# Reading a minibinder's interface, one mutation at a time

The surface this binder covers is made mostly of loops and strands, with aromatic side chains set among charged ones. It belongs to a conserved domain protein from Ruminococcus, and the sequence shown may be just one domain of that protein.

Target sequence: MKKRKFTLKTEFGAEKVKFAISEYLESFIPGGGLYLGLMSWDEDLGCWTSYCDVSTNLPETSFLHVPPENAIYIRDDKYWYPALKEILTDEKLAFPTNRKLSSGYCTYDEWILSDKLKEIAEEIE

Starting design, a 65-residue minibinder: SKEEKIEELIQKFINFAIDQIILEFKLPPEAKEITPEQIEKVFSTGFFQKNKKGFLKQLEELINQ

A model of the two together, with the target as the first chain:
Amino acid sequence: MKKRKFTLKTEFGAEKVKFAISEYLESFIPGGGLYLGLMSWDEDLGCWTSYCDVSTNLPETSFLHVPPENAIYIRDDKYWYPALKEILTDEKLAFPTNRKLSSGYCTYDEWILSDKLKEIAEEIE
Amino acid sequence: SKEEKIEELIQKFINFAIDQIILEFKLPPEAKEITPEQIEKVFSTGFFQKNKKGFLKQLEELINQ
């Protein structure tokens, strides 16, 4: 049985999370072909609820870069990204290309999603 | 001191909250104006609400030491 739930260390604790994914046909816009998000377990409600969006669409950079297949862009920040990066790499769910895109005052790392991640993630519309 | 630790924890959470808004809306690092709509968008996320619960738990534990 493949592992589908993970512990994400956060600034003020830790959360049980699982991945949510959605695939689109428009892959020429950085971030436009795939959505990746996290759901967290809500102990008060007894269900999974939306937690955060991992991927970001970057249409403003489309003239600079044609995204590779299965690419997503993750904001490089100090809060949830370091812990998420550990999960993605340790569990071989995605692979960094080391390309960075900039938008506003933020930078975004390019990641290629694995087939394993697509298998374990919950498909959403 | 206990009071110093409480103050540090509160400041840590305030900085966290401001940073979430700056990051979500791609604002300058020293953003001077934040709208009520920006606050509402960020504060409604599961990520923010779960960290707020964690902060409140840590604060309660510190007060009760």

Every structure and outcome here is computed, and none comes from a laboratory measurement. Each trial makes one mutation in the working design, the best so far, and is judged against it.

At the start, the binder's helices 1 and 3 meet around target Phe12. Helix 1 continues past the target's Tyr79 and Arg75 into a loop beside target Tyr105, while helix 3 also reaches the target's Tyr51 and Trp80.

## Along helix 1

Trial 1. Is F13V predicted to improve complementarity with the target?

Result: No, predicted binding worsens greatly. Binder Phe13 rests against target Phe12, whereas valine keeps no consistent contact. Binder Leu9 also loses that ring, and hydrogen bonds gained farther along the helix do not compensate. Valine is probably too short to replace a ring-to-ring contact.

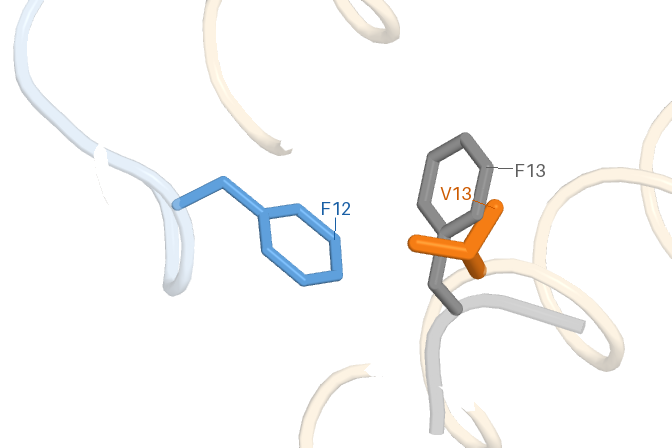
F13V beside target Phe12, with the old side chain in gray, the new one in orange and the target in blue. Throughout, dashed lines are the polar contacts of just the one model drawn; the description keeps to bonds found in a majority of the models.

Trial 2. What is the expected effect of Q20L on binding?

Result: Essentially none is expected. Glutamine and leucine at this helix 1 position both only graze target Tyr79, so the added hydrophobic surface seems to have little to cover. A backbone hydrogen bond from binder Leu23 to target Arg75 disappears at no evident cost.

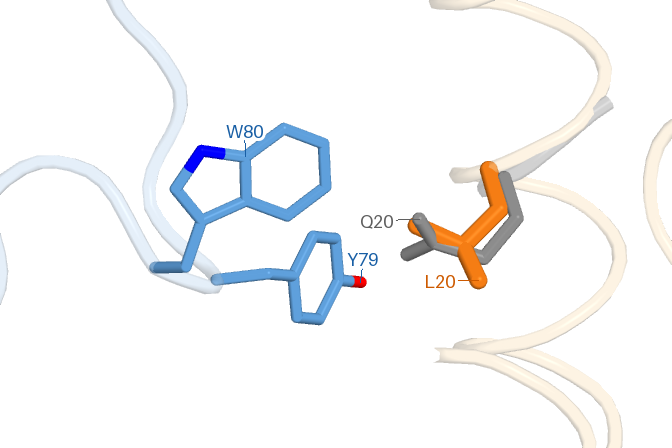
Q20L with target Tyr79 and Trp80.

Trial 3. Will L27M let the binder engage the target more strongly?

Result: Yes, more strongly in the prediction, and L27M enters the working design. Both side chains, at the end of helix 1, only brush target Tyr105. However, binder Lys26 gains a backbone-to-backbone hydrogen bond with that tyrosine, while binder Pro29 loses contact with it. Flexible, unbranched methionine may let the helix end settle more comfortably.

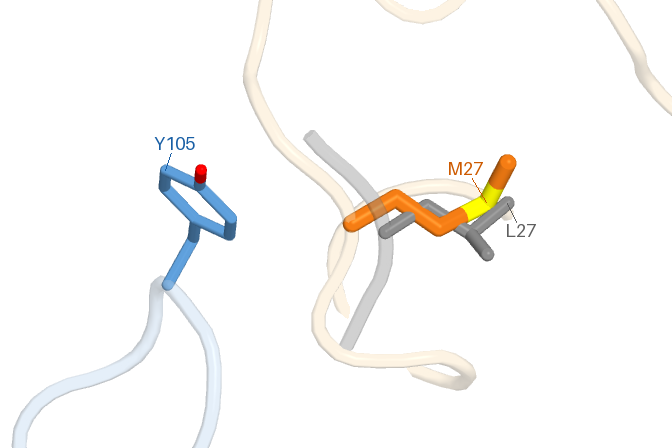
L27M with target Tyr105.

## Facing the target's Phe12 and Tyr79 loops

Trial 4. If Q58K is introduced, what happens to binding?

Result: Predicted binding stays put. Binder Gln58, in helix 3, hydrogen-bonds to the backbone of target Phe12, and lysine leans against that residue instead. The two kinds of contact appear to be a fair trade.

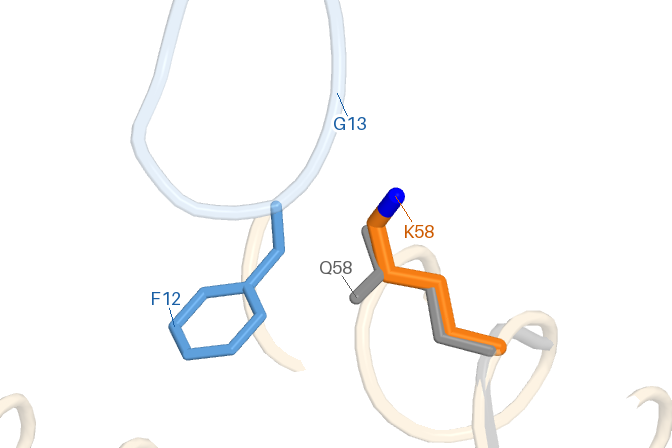
Q58K with target Phe12 and Gly13.

Trial 5. Does D19I weaken or strengthen binding?

Result: It weakens predicted binding. Binder Asp19, in helix 1, both touches and hydrogen-bonds to target Tyr79. Isoleucine keeps the contact but cannot form the bond, and binder Leu9 slips off target Phe12. Although binder Gly46 gains a backbone bond to target Tyr51, the outcome suggests that position 19 needs a polar partner for Tyr79.

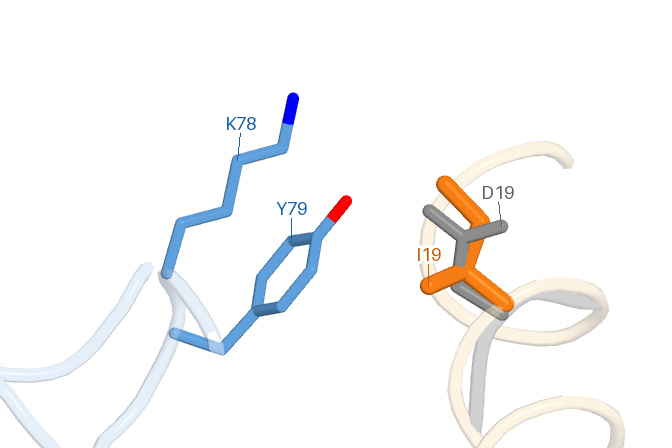
D19I with target Lys78 and Tyr79.

Trial 6. Is L23F predicted to give a better fit to the target?

Result: No, modelled binding becomes much worse. Binder Leu23, in helix 1, nestles against the target's Arg75, Asp77 and Tyr79, and phenylalanine gives up Arg75. The backbone bond between binder Lys26 and target Tyr105 also goes, as does binder Asn51's bond to target Phe12. The larger ring may shift how the whole helix sits.

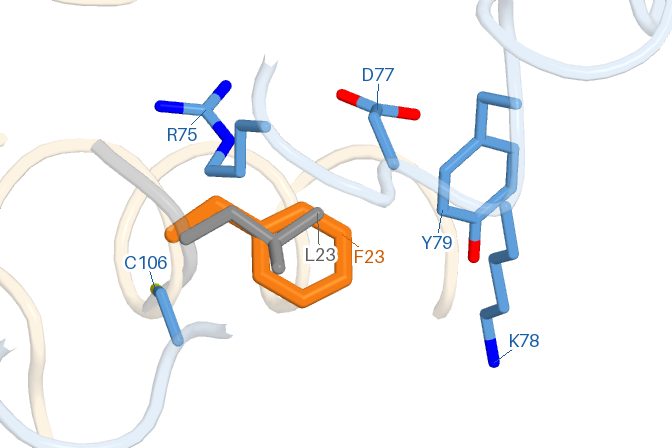
L23F with target Arg75, Asp77, Lys78, Tyr79 and Cys106.

Trial 7. What effect should K12Y have on binding?

Result: It is expected to diminish binding sharply. Binder Lys12, in helix 1, lies along the target's Glu11 and Phe12. Tyrosine keeps both and reaches target Tyr79 too, but the binder's Leu9 and Phe16 lose target Phe12. The ring appears to win its extra contact at its neighbors' expense, and it lacks the positive charge that suits Glu11.

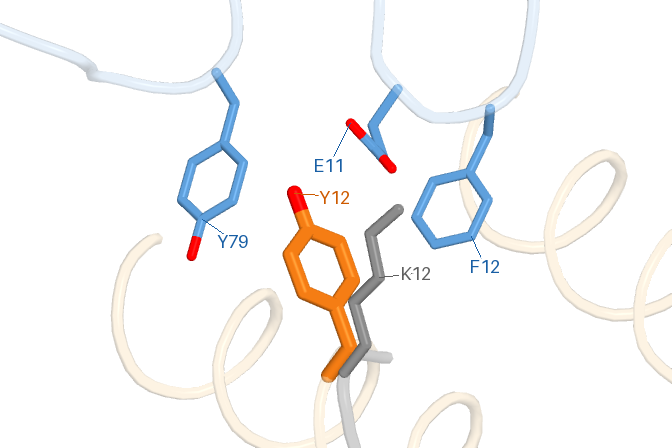
K12Y with target Glu11, Phe12 and Tyr79.

Trial 8. Will K12F give the binder a stronger hold?

Result: No, the predicted hold is weaker, though the drop is smaller than with tyrosine. Phenylalanine touches the same target residues as lysine, yet the binder's Leu9 loses target Phe12, and its Asn51 and Gln58 lose their hydrogen bonds to that residue's backbone. Both aromatic replacements suggest that a slender, charged side chain fits better here.

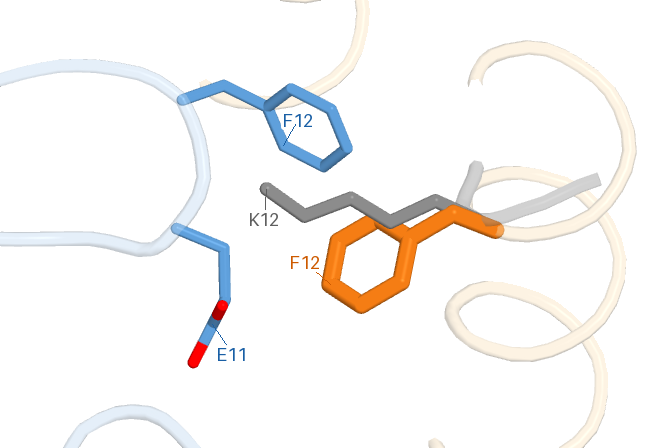
K12F with target Glu11 and Phe12.

## Near the target's Tyr105 and Tyr51

Trial 9. What happens to binding with K26S?

Result: Computed binding stays about level. Binder Lys26, late in helix 1, forms a salt bridge with target Glu60, hydrogen-bonds to target Ser103 and touches target Cys106. Serine retains only the backbone bond to target Tyr105. The lysine's contacts may be worth little, or may be offset by new ones, such as a salt bridge from binder Asp19 to target Lys78.

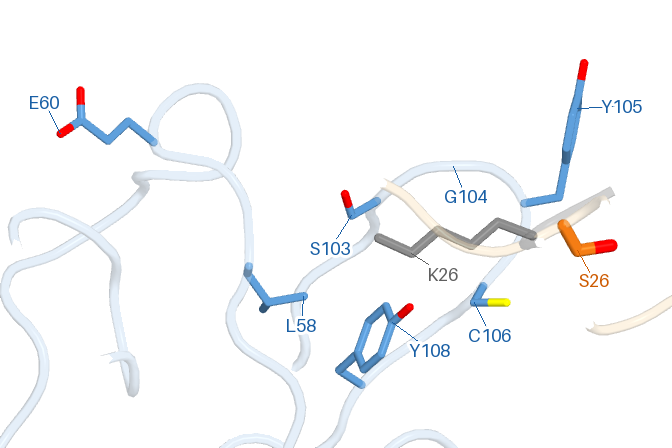
K26S with target Leu58, Glu60, Ser103, Gly104, Tyr105, Cys106 and Tyr108.

Trial 10. Does F47A strengthen or weaken binding?

Result: Neither; predicted binding is steady. Like the phenylalanine it replaces in helix 3, alanine touches the target's Tyr51 and Trp80 and keeps a backbone-to-backbone hydrogen bond with Tyr51. Meanwhile, binder Lys50 switches its salt bridge from target Glu15 to target Asp42. Backbone placement seems to matter more here than the ring.

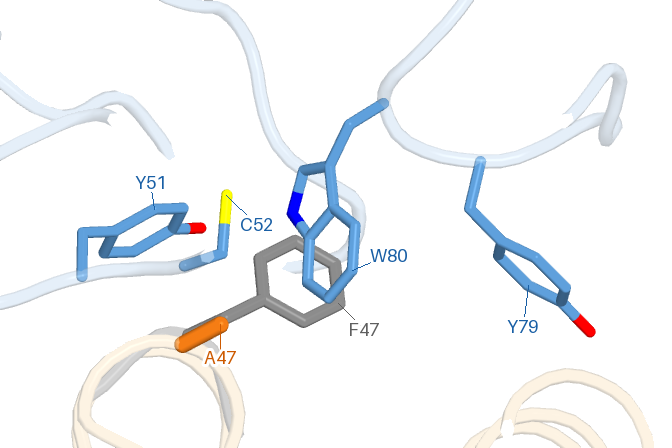
F47A with target Tyr51, Cys52, Tyr79 and Trp80.

## The cluster around target Phe12

Trial 11. Is F55L predicted to improve complementarity at the interface?

Result: No, predicted binding worsens greatly. Leucine at this helix 3 position still touches target Phe12, so its own contact does not explain the drop. Elsewhere, binder Asn51 loses its bond to that residue's backbone, and the binder's Phe16 and Leu23 lose target Glu11 and Tyr79, respectively. The full ring may be needed to brace the helices around Phe12.

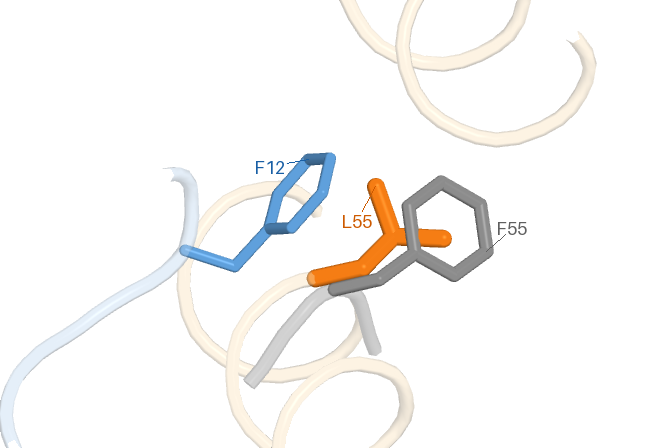
F55L with target Phe12.

Trial 12. What is F16K expected to do to binding?

Result: It is expected to diminish binding severely. Binder Phe16, in helix 1, spans the target's Glu11, Phe12 and Tyr79. With lysine, no reliable bound arrangement emerges, so there are no new contacts to interpret. A charged chain is plausibly a poor substitute for a ring between two aromatic residues.

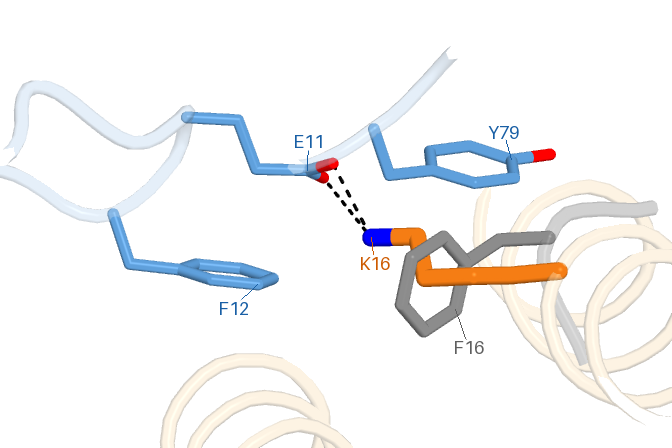
F16K with target Glu11, Phe12 and Tyr79.

Trial 13. With Met27 now in the binder, will F13V let it engage the target more strongly?

Result: No, far less strongly in the prediction. Valine again fails to hold phenylalanine's contact with target Phe12, and binder Leu9 again loses it too. The binder's Asp19 and Gln20 gain polar links to target Lys78 and Asp77, but these apparently cannot make up for the loosened cluster.

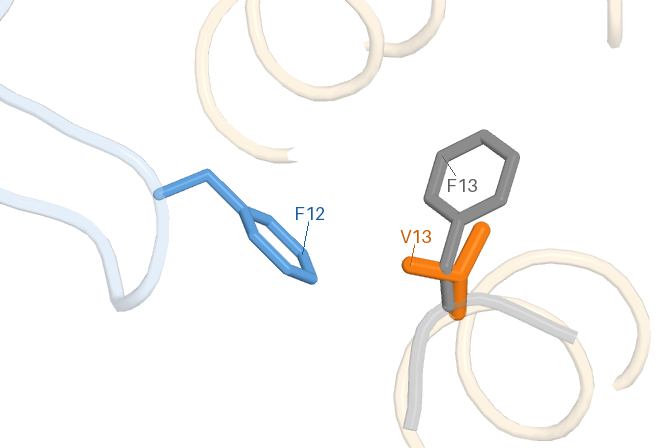
F13V with target Phe12.

Trial 14. If F13L is introduced, what happens to binding?

Result: Predicted binding decreases steeply. Leucine is larger than valine, yet it also makes no lasting contact with the target, and the binder's Leu9 and Phe16 both come away from target Phe12. Hydrophobicity alone seems insufficient at position 13, where the ring's reach and flat face probably matter.

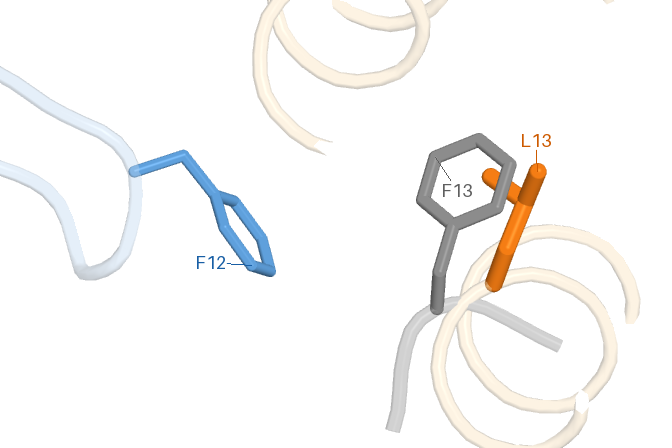
F13L with target Phe12.

Trial 15. Does F16T weaken or strengthen binding?

Result: It greatly weakens modelled binding. Threonine keeps target Tyr79 but loses Glu11 and Phe12, and the binder's Asn51 and Gln58 lose their hydrogen bonds to the backbone of target Phe12. Taken with the lysine result, this suggests that position 16 needs a broad nonpolar side chain to bridge the two target loops.

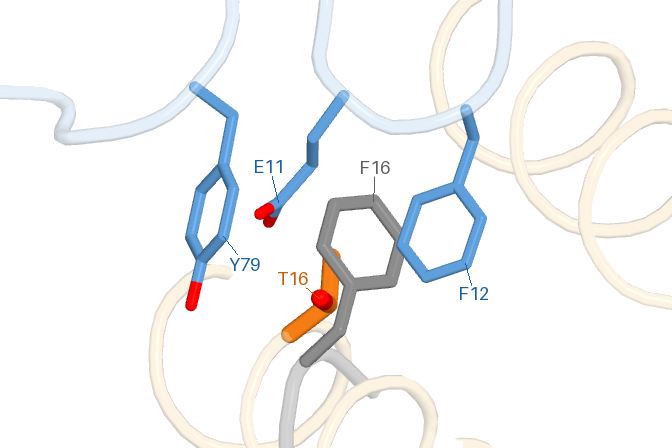
F16T with target Glu11, Phe12 and Tyr79.

## The binder's loop and flanking helices

Trial 16. Is P28D predicted to improve the fit to the target?

Result: Yes, predicted binding improves, and P28D joins the working design. Binder Pro28, in the loop after helix 1, rests on target Tyr105, while aspartate has no persistent target contact. Binder Asp19 gains a salt bridge to target Lys78 and binder Gln20 a hydrogen bond to target Asp77, though binder Lys26 loses its bridge to target Glu60. Removing the rigid proline may let helix 1 reseat. The same gains appear in designs that fare badly, however, so they do not fully explain the result.

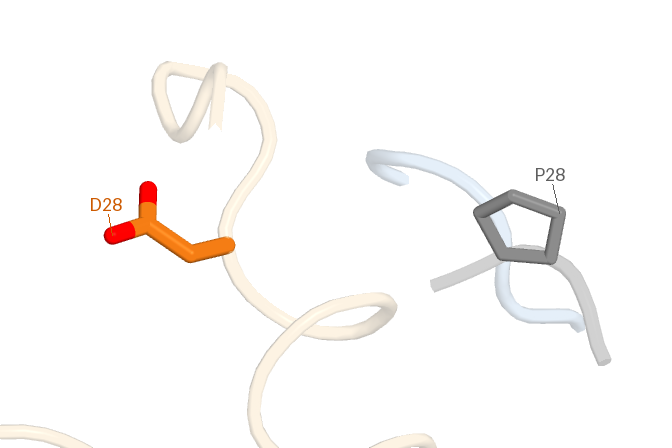
P28D, with the old binder laid onto the new pose and no target residue close enough to be drawn.

Trial 17. What is the expected effect of N51Q?

Result: Binding is expected to be about the same. Like asparagine, glutamine at this helix 3 position touches target Phe12, and its longer side chain adds a hydrogen bond to target Thr10. Binder Gln58 loses its hold on target Phe12, so gain and loss may cancel.

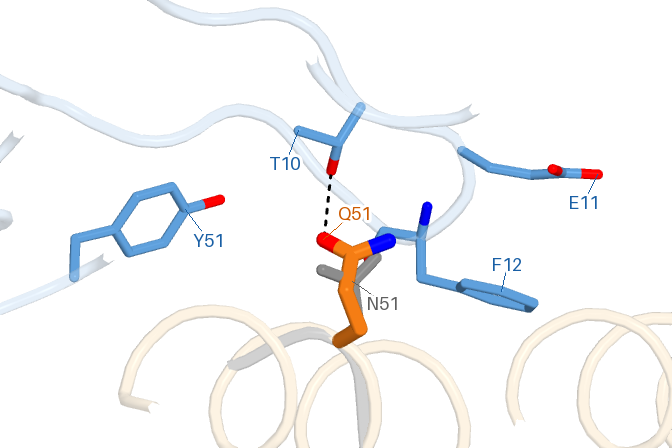
N51Q with target Thr10, Glu11, Phe12 and Tyr51.

Trial 18. Will M27Y make the binder engage the target more strongly?

Result: No, much less strongly in the prediction. In the current working design, binder Met27 sits against the target's Thr56, Arg75 and Cys106. Tyrosine trades Thr56 for target Tyr108 and hydrogen-bonds to the backbone of target Asp76, while binder Glu24 gains a salt bridge to Arg75. These contacts look favorable and do not account for the drop. Perhaps the site suits a pliable chain better than a rigid ring.

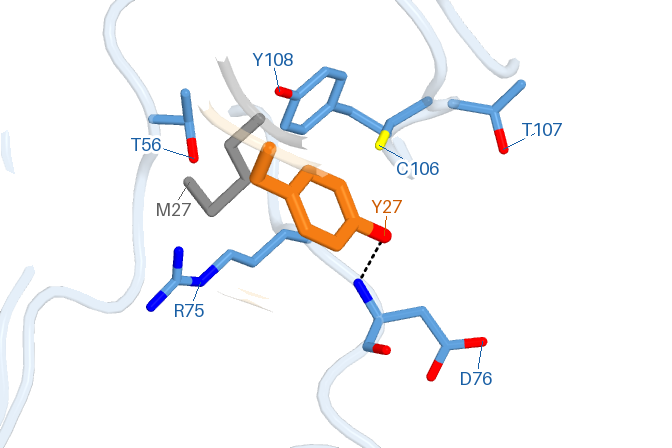
M27Y with target Thr56, Arg75, Asp76, Cys106, Thr107 and Tyr108.

Trial 19. What happens to binding if N15R is introduced?

Result: Predicted binding holds level. Asparagine and arginine at this helix 1 position both only skim target Tyr79, and no other contact changes. The added length and charge seem to find no partner.

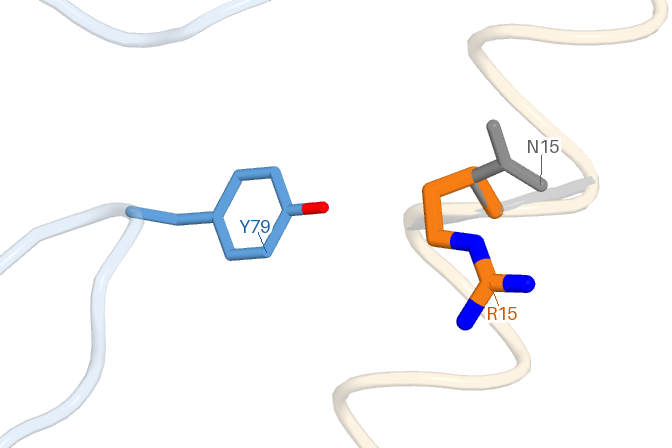
N15R with target Tyr79.

## What this target wants from a binder

The best design carries L27M+P28D and is predicted to bind far better than the starting design, with a confidently modelled interface.

Final design: SKEEKIEELIQKFINFAIDQIILEFKMDPEAKEITPEQIEKVFSTGFFQKNKKGFLKQLEELINQ

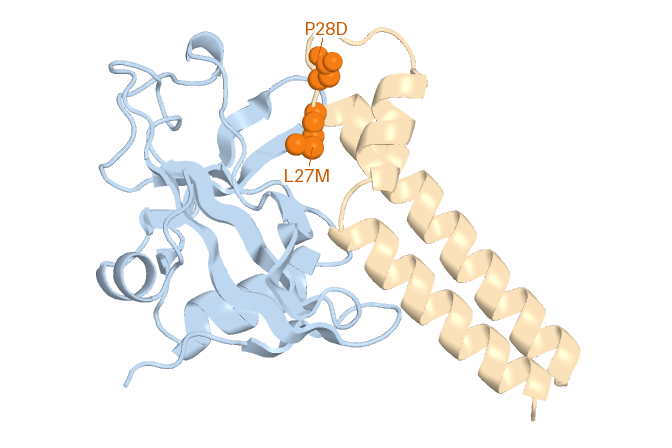
The whole final complex, with the target in pale blue, the binder in pale orange and the side chains that differ from the start as orange spheres.

Above all, the predictions favor enclosing target Phe12 with phenylalanines at binder positions 13, 16 and 55, with Phe16 also reaching target Tyr79. Every replacement tried at these positions carries a large predicted cost. Beside them, binder position 12 does better with lysine, which forms a salt bridge to target Glu11 in the final design, than with an aromatic ring.

Farther along helix 1, the predictions favor aspartate at 19 for the target's Tyr79 and Lys78, leucine at 23 against target Arg75 and Asp77, and flexible methionine at 27 by target Thr56 and Cys106. In the loop, aspartate at 28 is preferred to proline, probably for an indirect reason.

Binder positions 15, 20, 26, 47, 51 and 58 each tolerate the one substitution tried. At 26 and 47, the backbone hydrogen bonds to target Tyr105 and Tyr51 survive even with a small side chain.

The changes to avoid, according to the predictions, are removing any of the three rings around target Phe12, giving up the hydrogen bond at binder position 19, and putting aromatic bulk at 12, 23 or 27, even where it adds new contacts.